Substitutions in a minibinder against an Arm DNA-binding domain-containing protein

The target was an Arm DNA-binding domain-containing protein from Alteromonas.

Target sequence: MAIKKKITNSSINALKPEDKRLNDTEVSGFHARISPKRRVTYFLYYRHNGRQQNVKLGTHPEITPAQARDAAKMASASIVQGVDPHENKKELKAQEKLARLTTLQAFIELEFEKWYIAKYPKTGERELKNLKVNFPTLLPMQLRDINASLLEKLRTEMFNQKRSNATINRRFTTLKSVLTRAVEWEVIPNHDLRKLKSLKEDNSRVRYLSFDEEARLK

Starting binder sequence: SEEKLKEFIKLYQQLESLLDDFFAYGDKISKEEKQKLIEEMKRVAKEGSKRMKELVPKYKEIKKKHPEINFKLIVELFEDNLDDLKDIIKAN

The two are predicted to dock like this:
Amino acid sequence: MAIKKKITNSSINALKPEDKRLNDTEVSGFHARISPKRRVTYFLYYRHNGRQQNVKLGTHPEITPAQARDAAKMASASIVQGVDPHENKKELKAQEKLARLTTLQAFIELEFEKWYIAKYPKTGERELKNLKVNFPTLLPMQLRDINASLLEKLRTEMFNQKRSNATINRRFTTLKSVLTRAVEWEVIPNHDLRKLKSLKEDNSRVRYLSFDEEARLK
Amino acid sequence: SEEKLKEFIKLYQQLESLLDDFFAYGDKISKEEKQKLIEEMKRVAKEGSKRMKELVPKYKEIKKKHPEINFKLIVELFEDNLDDLKDIIKAN
């Protein structure tokens, strides 16, 4: 009754409720289950201390087949090292969080905001409000899609709208703090840090930016 | 109306820019230029407050018609800017 096929978008899309389960041909124990309401959930079967165990990896489409297979490989590797995924709930929950694609808004609300306000209790909440007002088109974007080219375009648009250079610099300082932390906390790959630094040179064209102290207000 | 909302957003952005200029350059410009900046901030703040008072009772209509504009946060930020201006006036 169980279908044995590589778990892909194609094979998941073809999966029907009466099939009940799809067993992956590449990773032993990796499988998908489909409910009567067509909900697809990914699992890993494994043996630990002579007992058969089953760990949930995630739900389609919240994670892709490729992401689910990677999670299965990571869980299998942990079992070989003597770590039981069932007993390591906190680490598995953290791995699921990292495997999810996240938006700027989700990162701010779930990870960054609490830390930032604790670090800057007088100004932090106001700075995050400013960010939400000033970058509304970035908030729903995936963090990995926010790149230096897009940020330079937005900076140019603000300049053309006659925003003062002090205002542009302040707005981007907060945004850079968020993106830098996303890279440092490994929410996105450490691949764009050099591109973020390039925004600094464009700001230096303007004399008033040499005024020292946004920090005096913090 | 939509024209009043656009005018308020413009006044909010003007006050934001004036405050950022004051904090960036206030200690590096003449006393006369500093006072001109303060008077312009007062003018923009007064007109923006007037427009805000007209718009706040219409919050639900604005949110429904203009979901792309976070009017509640803009009002909160404008009020924070008014507090900054109050402190600037007191100090000068």

All structures and binding outcomes described here were predicted by computation, and none was measured in an assay.

The first design combined F23->W in binder helix 1 with E76->M in helix 4. F23 had no consistent target contact, while E76 formed a salt bridge with target K129. With these substitutions, the binder appeared in the prediction to bind far less tightly, and it could not be placed reliably. Loss of the charge pair or the bulk of tryptophan may have been responsible. The starting sequence remained the template, meaning the best design so far and the basis for the next.

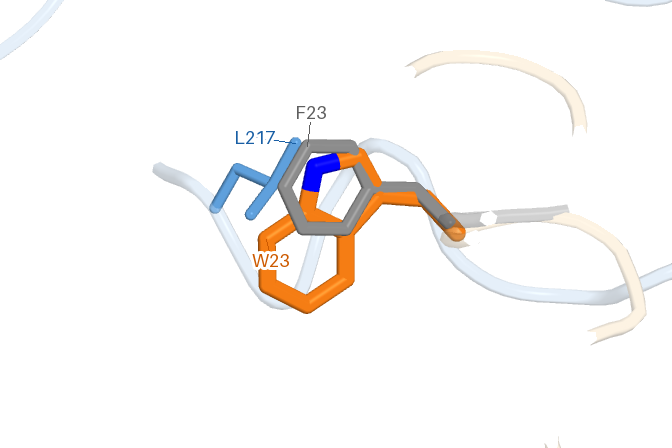
F23->W near target L217, overlaid on the earlier pose, with the old side chain in gray, the new one in orange and the target in blue. Each close-up shows one of several predicted models, with close polar atoms joined by dashes; the text counts only contacts that most of the models share.

The second design paired G26->A with L73->H. G26, in helix 1, made no lasting contact, whereas L73, in helix 4, rested against target K129, K132 and V133. As a result of the pair, much predicted affinity was lost, and no dependable binding mode emerged. Histidine may have been too polar for the valine and the lysine carbon chains, although the methyl group added at position 26 could also have mattered.

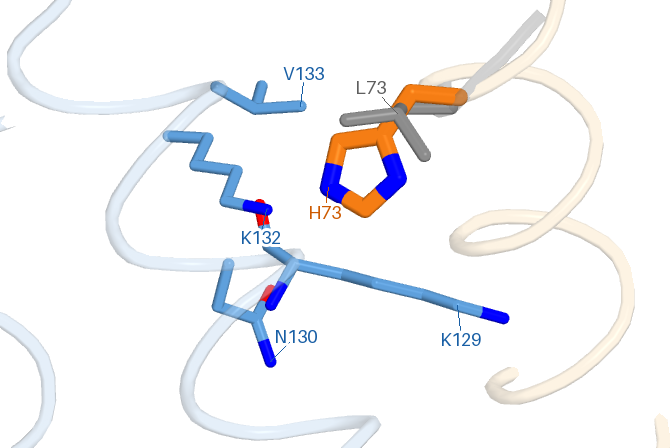
L73->H on the earlier pose, beside target K129, N130, K132 and V133.

Next came F23->H and A24->L, both in helix 1, where F23 had no regular partner and A24 only grazed target A166. This variant was expected to bind far less tightly than the template. Its placement was uncertain, so no contacts explained the result, though leucine may have needed more room than the alanine site offered.

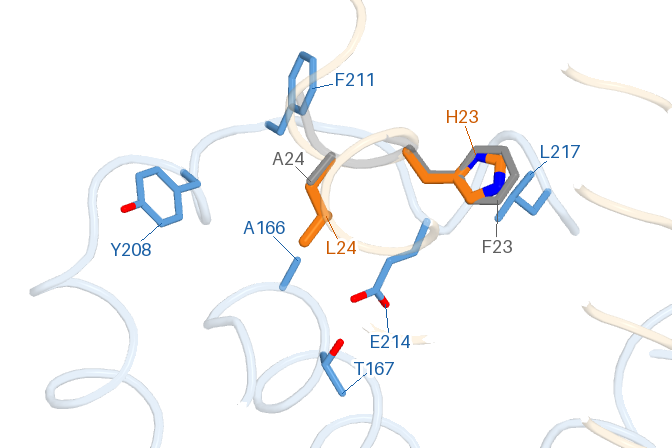
A24->L and F23->H on the earlier pose, with target A166, T167, Y208, F211, E214 and L217.

L73->E and L77->M altered adjacent turns of helix 4. Both leucines lay against target K129 and V133, with L73 also reaching K132 and L77 reaching N130. The substitutions made predicted binding far weaker, and the complex was poorly defined. A carboxylate at position 73 probably suited the nonpolar patch around target V133 badly, but its effect was not separated from that of the methionine.

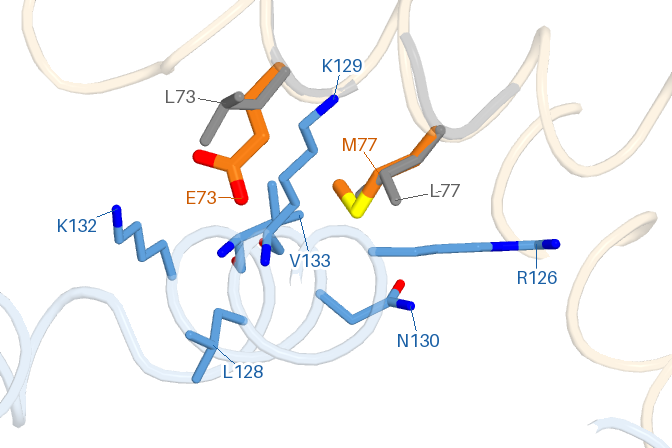
L77->M and L73->E on the earlier pose, with target R126, K129, N130, K132 and V133.

Y25->L and D27->S were introduced together in helix 1. Y25 had leaned on target Y208, and D27 had no persistent contact. With both substitutions, the modelled binder appeared to bind more tightly. It shifted on the target, bringing L25 against target E201, D202 and N203, while S27 remained unengaged. The smaller leucine may have allowed a better seating, although removal of the charge at position 27 could have contributed. Both substitutions were carried into the template.

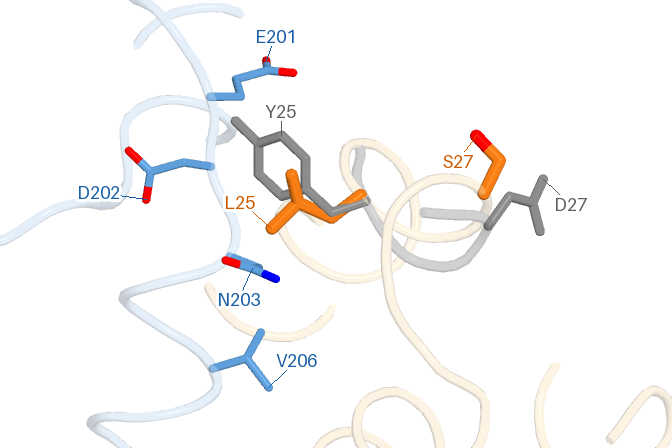
Y25->L and D27->S near target E201, D202, N203 and V206, with the old binder overlaid on the new pose.

The sixth design carried S17->D alone, at a helix 1 serine that only brushed target S164, T167 and R205. As a result of this substitution, predicted affinity was gained. D17 packed against the target loop residues R163 and S164, formed a salt bridge with R163, and hydrogen-bonded to T167 and the backbone of S164. Binder E16 also acquired a salt bridge to R163. The short carboxylate probably suited this site because a positive charge and hydrogen-bond donors lay close together where the target loop entered a helix. This design became the template.

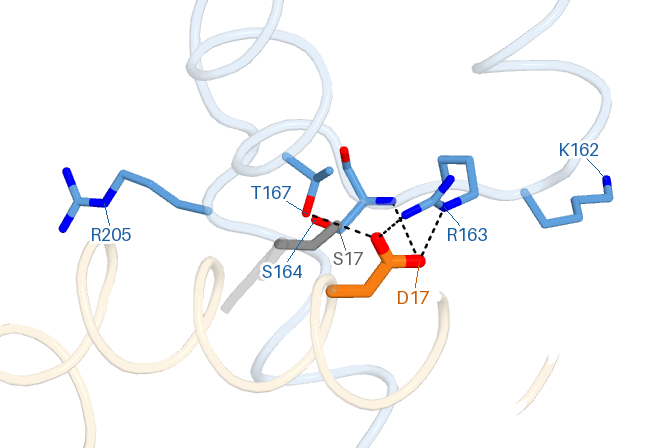
S17->D among target K162, R163, S164, T167 and R205.

L77->H replaced the helix 4 leucine that covered target K129, N130 and V133. The variant was expected to bind less tightly than the template. H77 touched and hydrogen-bonded to target N130 but left the other two residues. Binder L73 also lost its contact with target K132, as did binder I74 with target V133. The new polar bond apparently did not repay the loosened nonpolar packing, and leucine was retained.

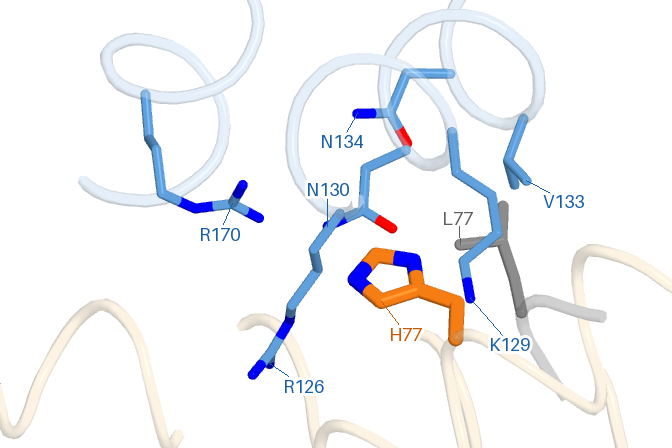
L77->H with target R126, K129, N130, V133, N134 and R170.

L73->I exchanged the leucine lying on target K129, K132 and V133 for its isomer. This made computed binding essentially no different. I73 kept the contacts with K129 and V133 but not K132, suggesting that the first two were the more useful partners for a nonpolar side chain here. The template was unchanged.

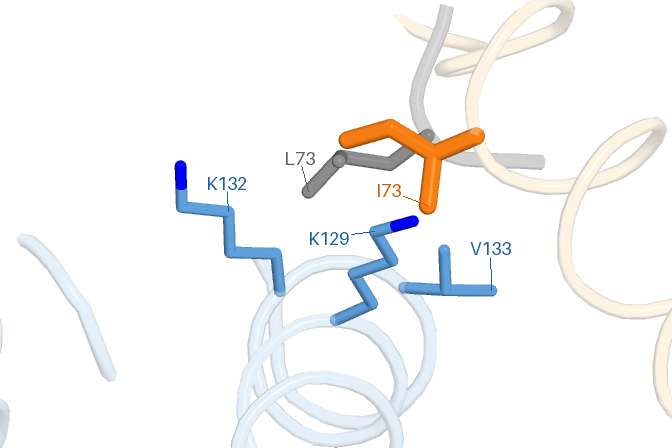
L73->I beside target K129, K132 and V133.

In helix 2, L37->M changed a residue with no sustained target contact. With this substitution, the binder appeared in the prediction to bind about as tightly as before. M37 did not engage the target either, so exchanging one nonpolar side chain for another presumably mattered little. It was not adopted.

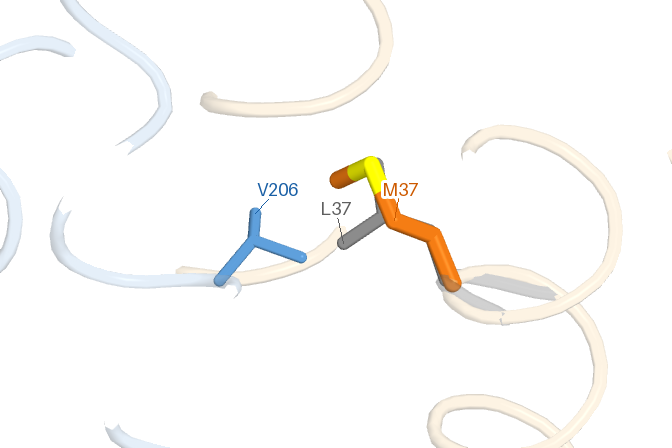
L37->M and target V206, with the old binder overlaid on the new pose.

The tenth design combined E16->K in helix 1 with D84->L in helix 4. E16 had touched target T167 and formed salt bridges with R163, R170 and R171, while D84 paired with target R126. As a result of the two substitutions, predicted affinity fell sharply, and no reliable complex was obtained. Lysine would have faced an arginine cluster of like charge, and leucine could not preserve the bridge to R126. Either could have accounted for the loss.

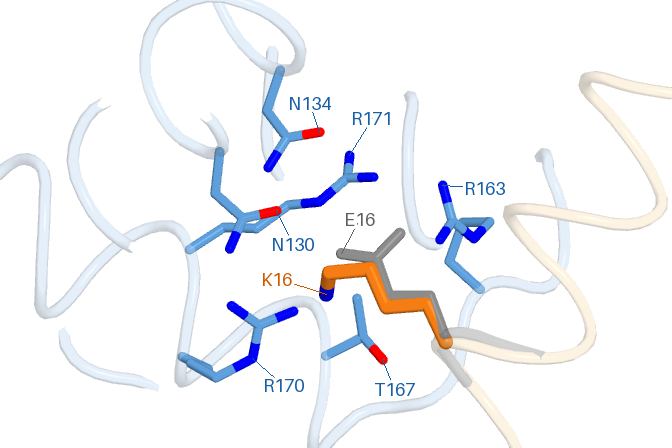
E16->K on the earlier pose, with target R163, T167, R170 and R171.

D17->Q was then paired with E76->V. D17 had held target R163, S164 and T167, and E76 had bridged to target K129. The variant was expected to bind much less tightly than the template, and its position on the target was unresolved. Each contacting helix had given up a carboxylate, and glutamine may also have been too long to reproduce the hydrogen bonds of aspartate. The two effects could not be separated.

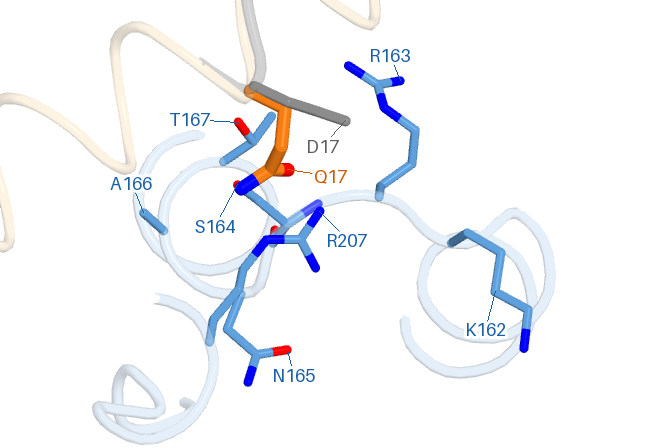
D17->Q on the earlier pose, with target R163, S164, N165, A166 and T167.

I29->M altered a binder loop residue that had no stable partner on the target. It made modelled binding neither clearly stronger nor weaker. The longer methionine reached target V206, but this contact from a flexible side chain was probably too marginal to help. The template kept isoleucine.

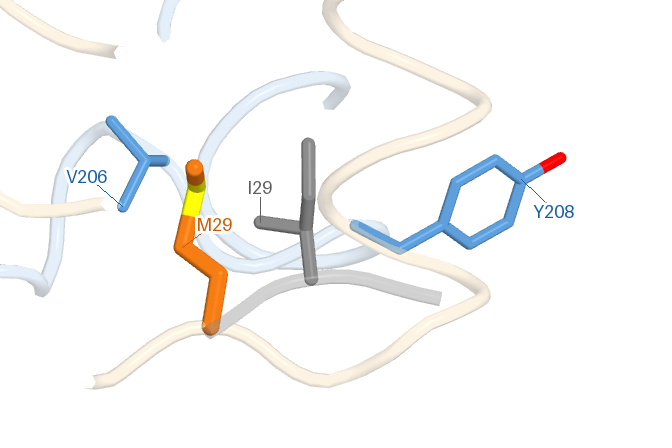
I29->M near target V206 and Y208.

The next design introduced F23->R and L25->F. Neither helix 1 residue contacted the target consistently in the current template, despite the earlier contacts of L25. With the pair, the modelled binder appeared to bind about as tightly. F25 lay against target E201, D202 and N203, while R23 came close to the like charge of target R170. Added packing and repulsion may have offset each other, or both may have been minor. Neither substitution was kept.

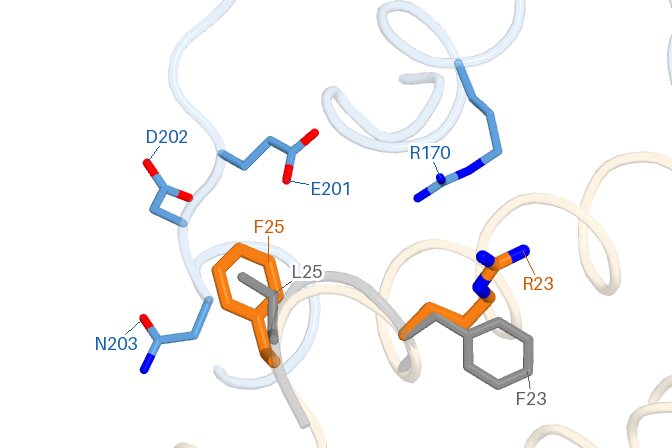
L25->F and F23->R near target R170, E201, D202 and N203, with the old binder overlaid on the new pose.

D21->Q and L25->D moved a negative charge one turn along helix 1. D21 had hydrogen-bonded to target S164, whereas L25 had no regular contact. As a result of these substitutions, predicted affinity was lost. The binder shifted, Q21 only skimmed target A166, and D25 found no partner. Loss of the bond to S164 was a plausible cause, although aspartate at position 25 may also have been unfavorable near the acidic target residues E201 and D202.

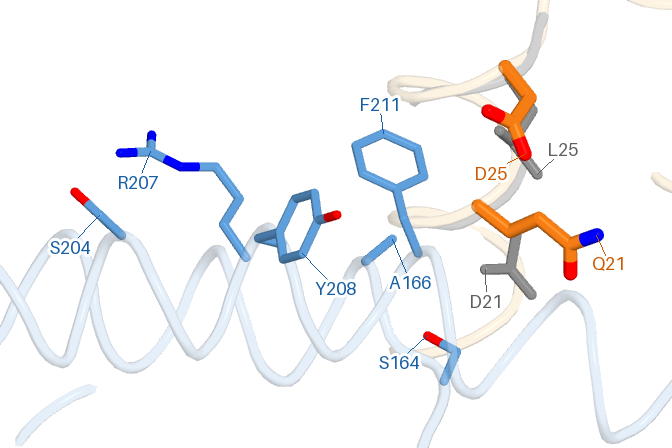
D21->Q and L25->D with target S164, A166, S204, R207, Y208 and F211.

L25->M was combined with E76->R, changing the unengaged leucine and the glutamate paired with target K129. This variant was predicted to bind far less tightly than the template, and it adopted no trustworthy orientation. Charge reversal opposite the lysine seemed the likelier cause, since it would turn an attraction into a repulsion, but it was not tested alone.

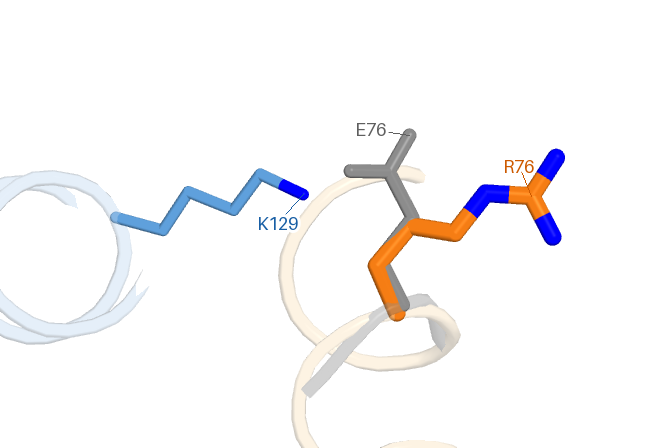
E76->R on the earlier pose, opposite target K129.

Another design joined D20->N in helix 1 with L73->Y in helix 4. D20 had packed against target A166, T167 and R170, with a hydrogen bond to T167 and a salt bridge to R170, while L73 covered target K129, K132 and V133. The substitutions made predicted binding stronger. N20 stayed against A166 and T167 and hydrogen-bonded to both T167 and R170, and Y73 retained the partners of leucine. Target R170 lost its salt bridges to both position 20 and binder E16. The aromatic ring may have covered the lysine chains and valine more fully, or the neutral amide may have fitted better among the acidic residues of helix 1. Neither was isolated, and both entered the template.

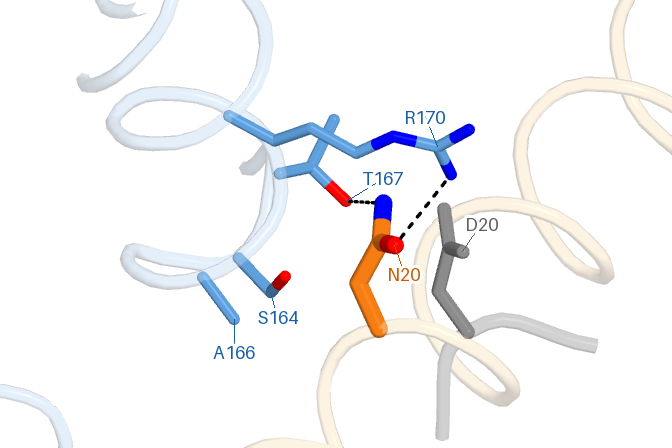
D20->N beside target S164, A166, T167 and R170.

L25->A and E76->F were made on this template, in which L25 lightly touched target V206 and E76 still bridged to target K129. With these substitutions, the binder appeared in the prediction to bind far less tightly. It shifted, A25 made no lasting contact, and F76 lay against K129 without a charge pair. Binder Y73 lost target V133, while binder Y12 gained a hydrogen bond to target N130. Packing on the lysine apparently could not replace the salt bridge, though the smaller residue at position 25 may have contributed.

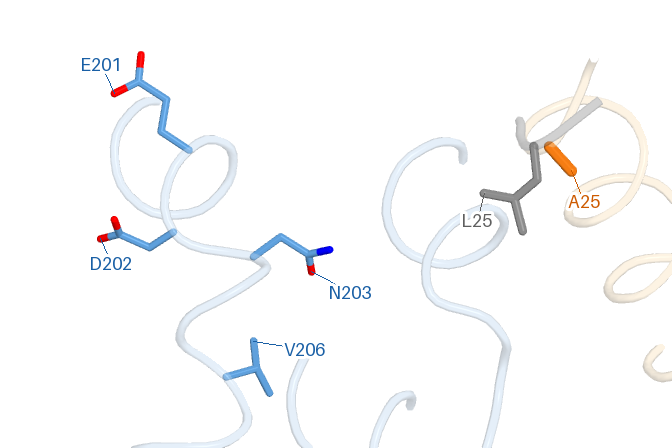
L25->A near target E201, D202, N203 and V206.

The best design overall therefore carried S17->D, D20->N, Y25->L, D27->S and L73->Y. It was predicted to bind far more tightly than the starting binder, with a confidently modelled interface.

Final binder sequence: SEEKLKEFIKLYQQLEDLLNDFFALGSKISKEEKQKLIEEMKRVAKEGSKRMKELVPKYKEIKKKHPEINFKYIVELFEDNLDDLKDIIKAN

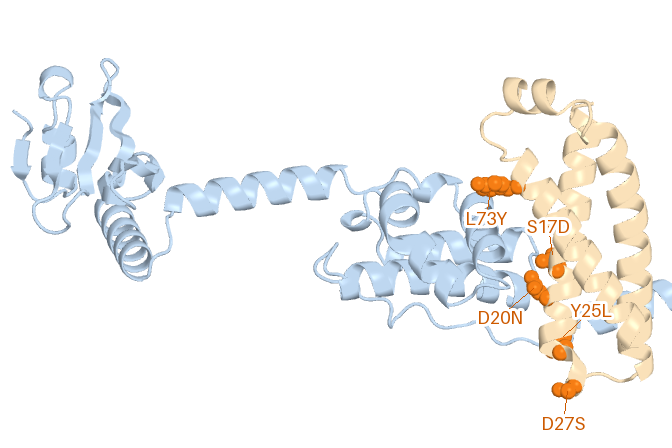
The final complex, with the target in pale blue, the binder in pale orange and side chains that differ from the start as orange spheres.

Overall, the predictions favored a binder that met this basic surface with acidic and polar residues on helix 1 and a nonpolar patch bordered by acids on helix 4. On helix 1, the clearest preference was for aspartate at position 17, facing target R163, S164 and T167. Around it, binder Q13, E16 and D21 engaged target R163, R171 and S164, respectively. A neutral hydrogen-bonding amide sufficed at position 20, at least alongside Y73. Helix 2 added a salt bridge from K36 to target E214.

On helix 4, the predictions favored leucine over histidine at position 77 and accepted leucine, isoleucine or tyrosine at position 73, with I74 completing the cover over target V133. Binder D80, N81 and D84 gathered around target R126. Glutamate appeared important at position 76, opposite target K129, because every design that replaced it fared far worse, although each carried a second substitution. Methionine at position 29 or 37 offered no clear benefit. The predictions argued against placing histidine or glutamate in the nonpolar patch and, on the evidence of paired substitutions, against giving up the negative charges at binder positions 16, 17, 21, 76 and 84.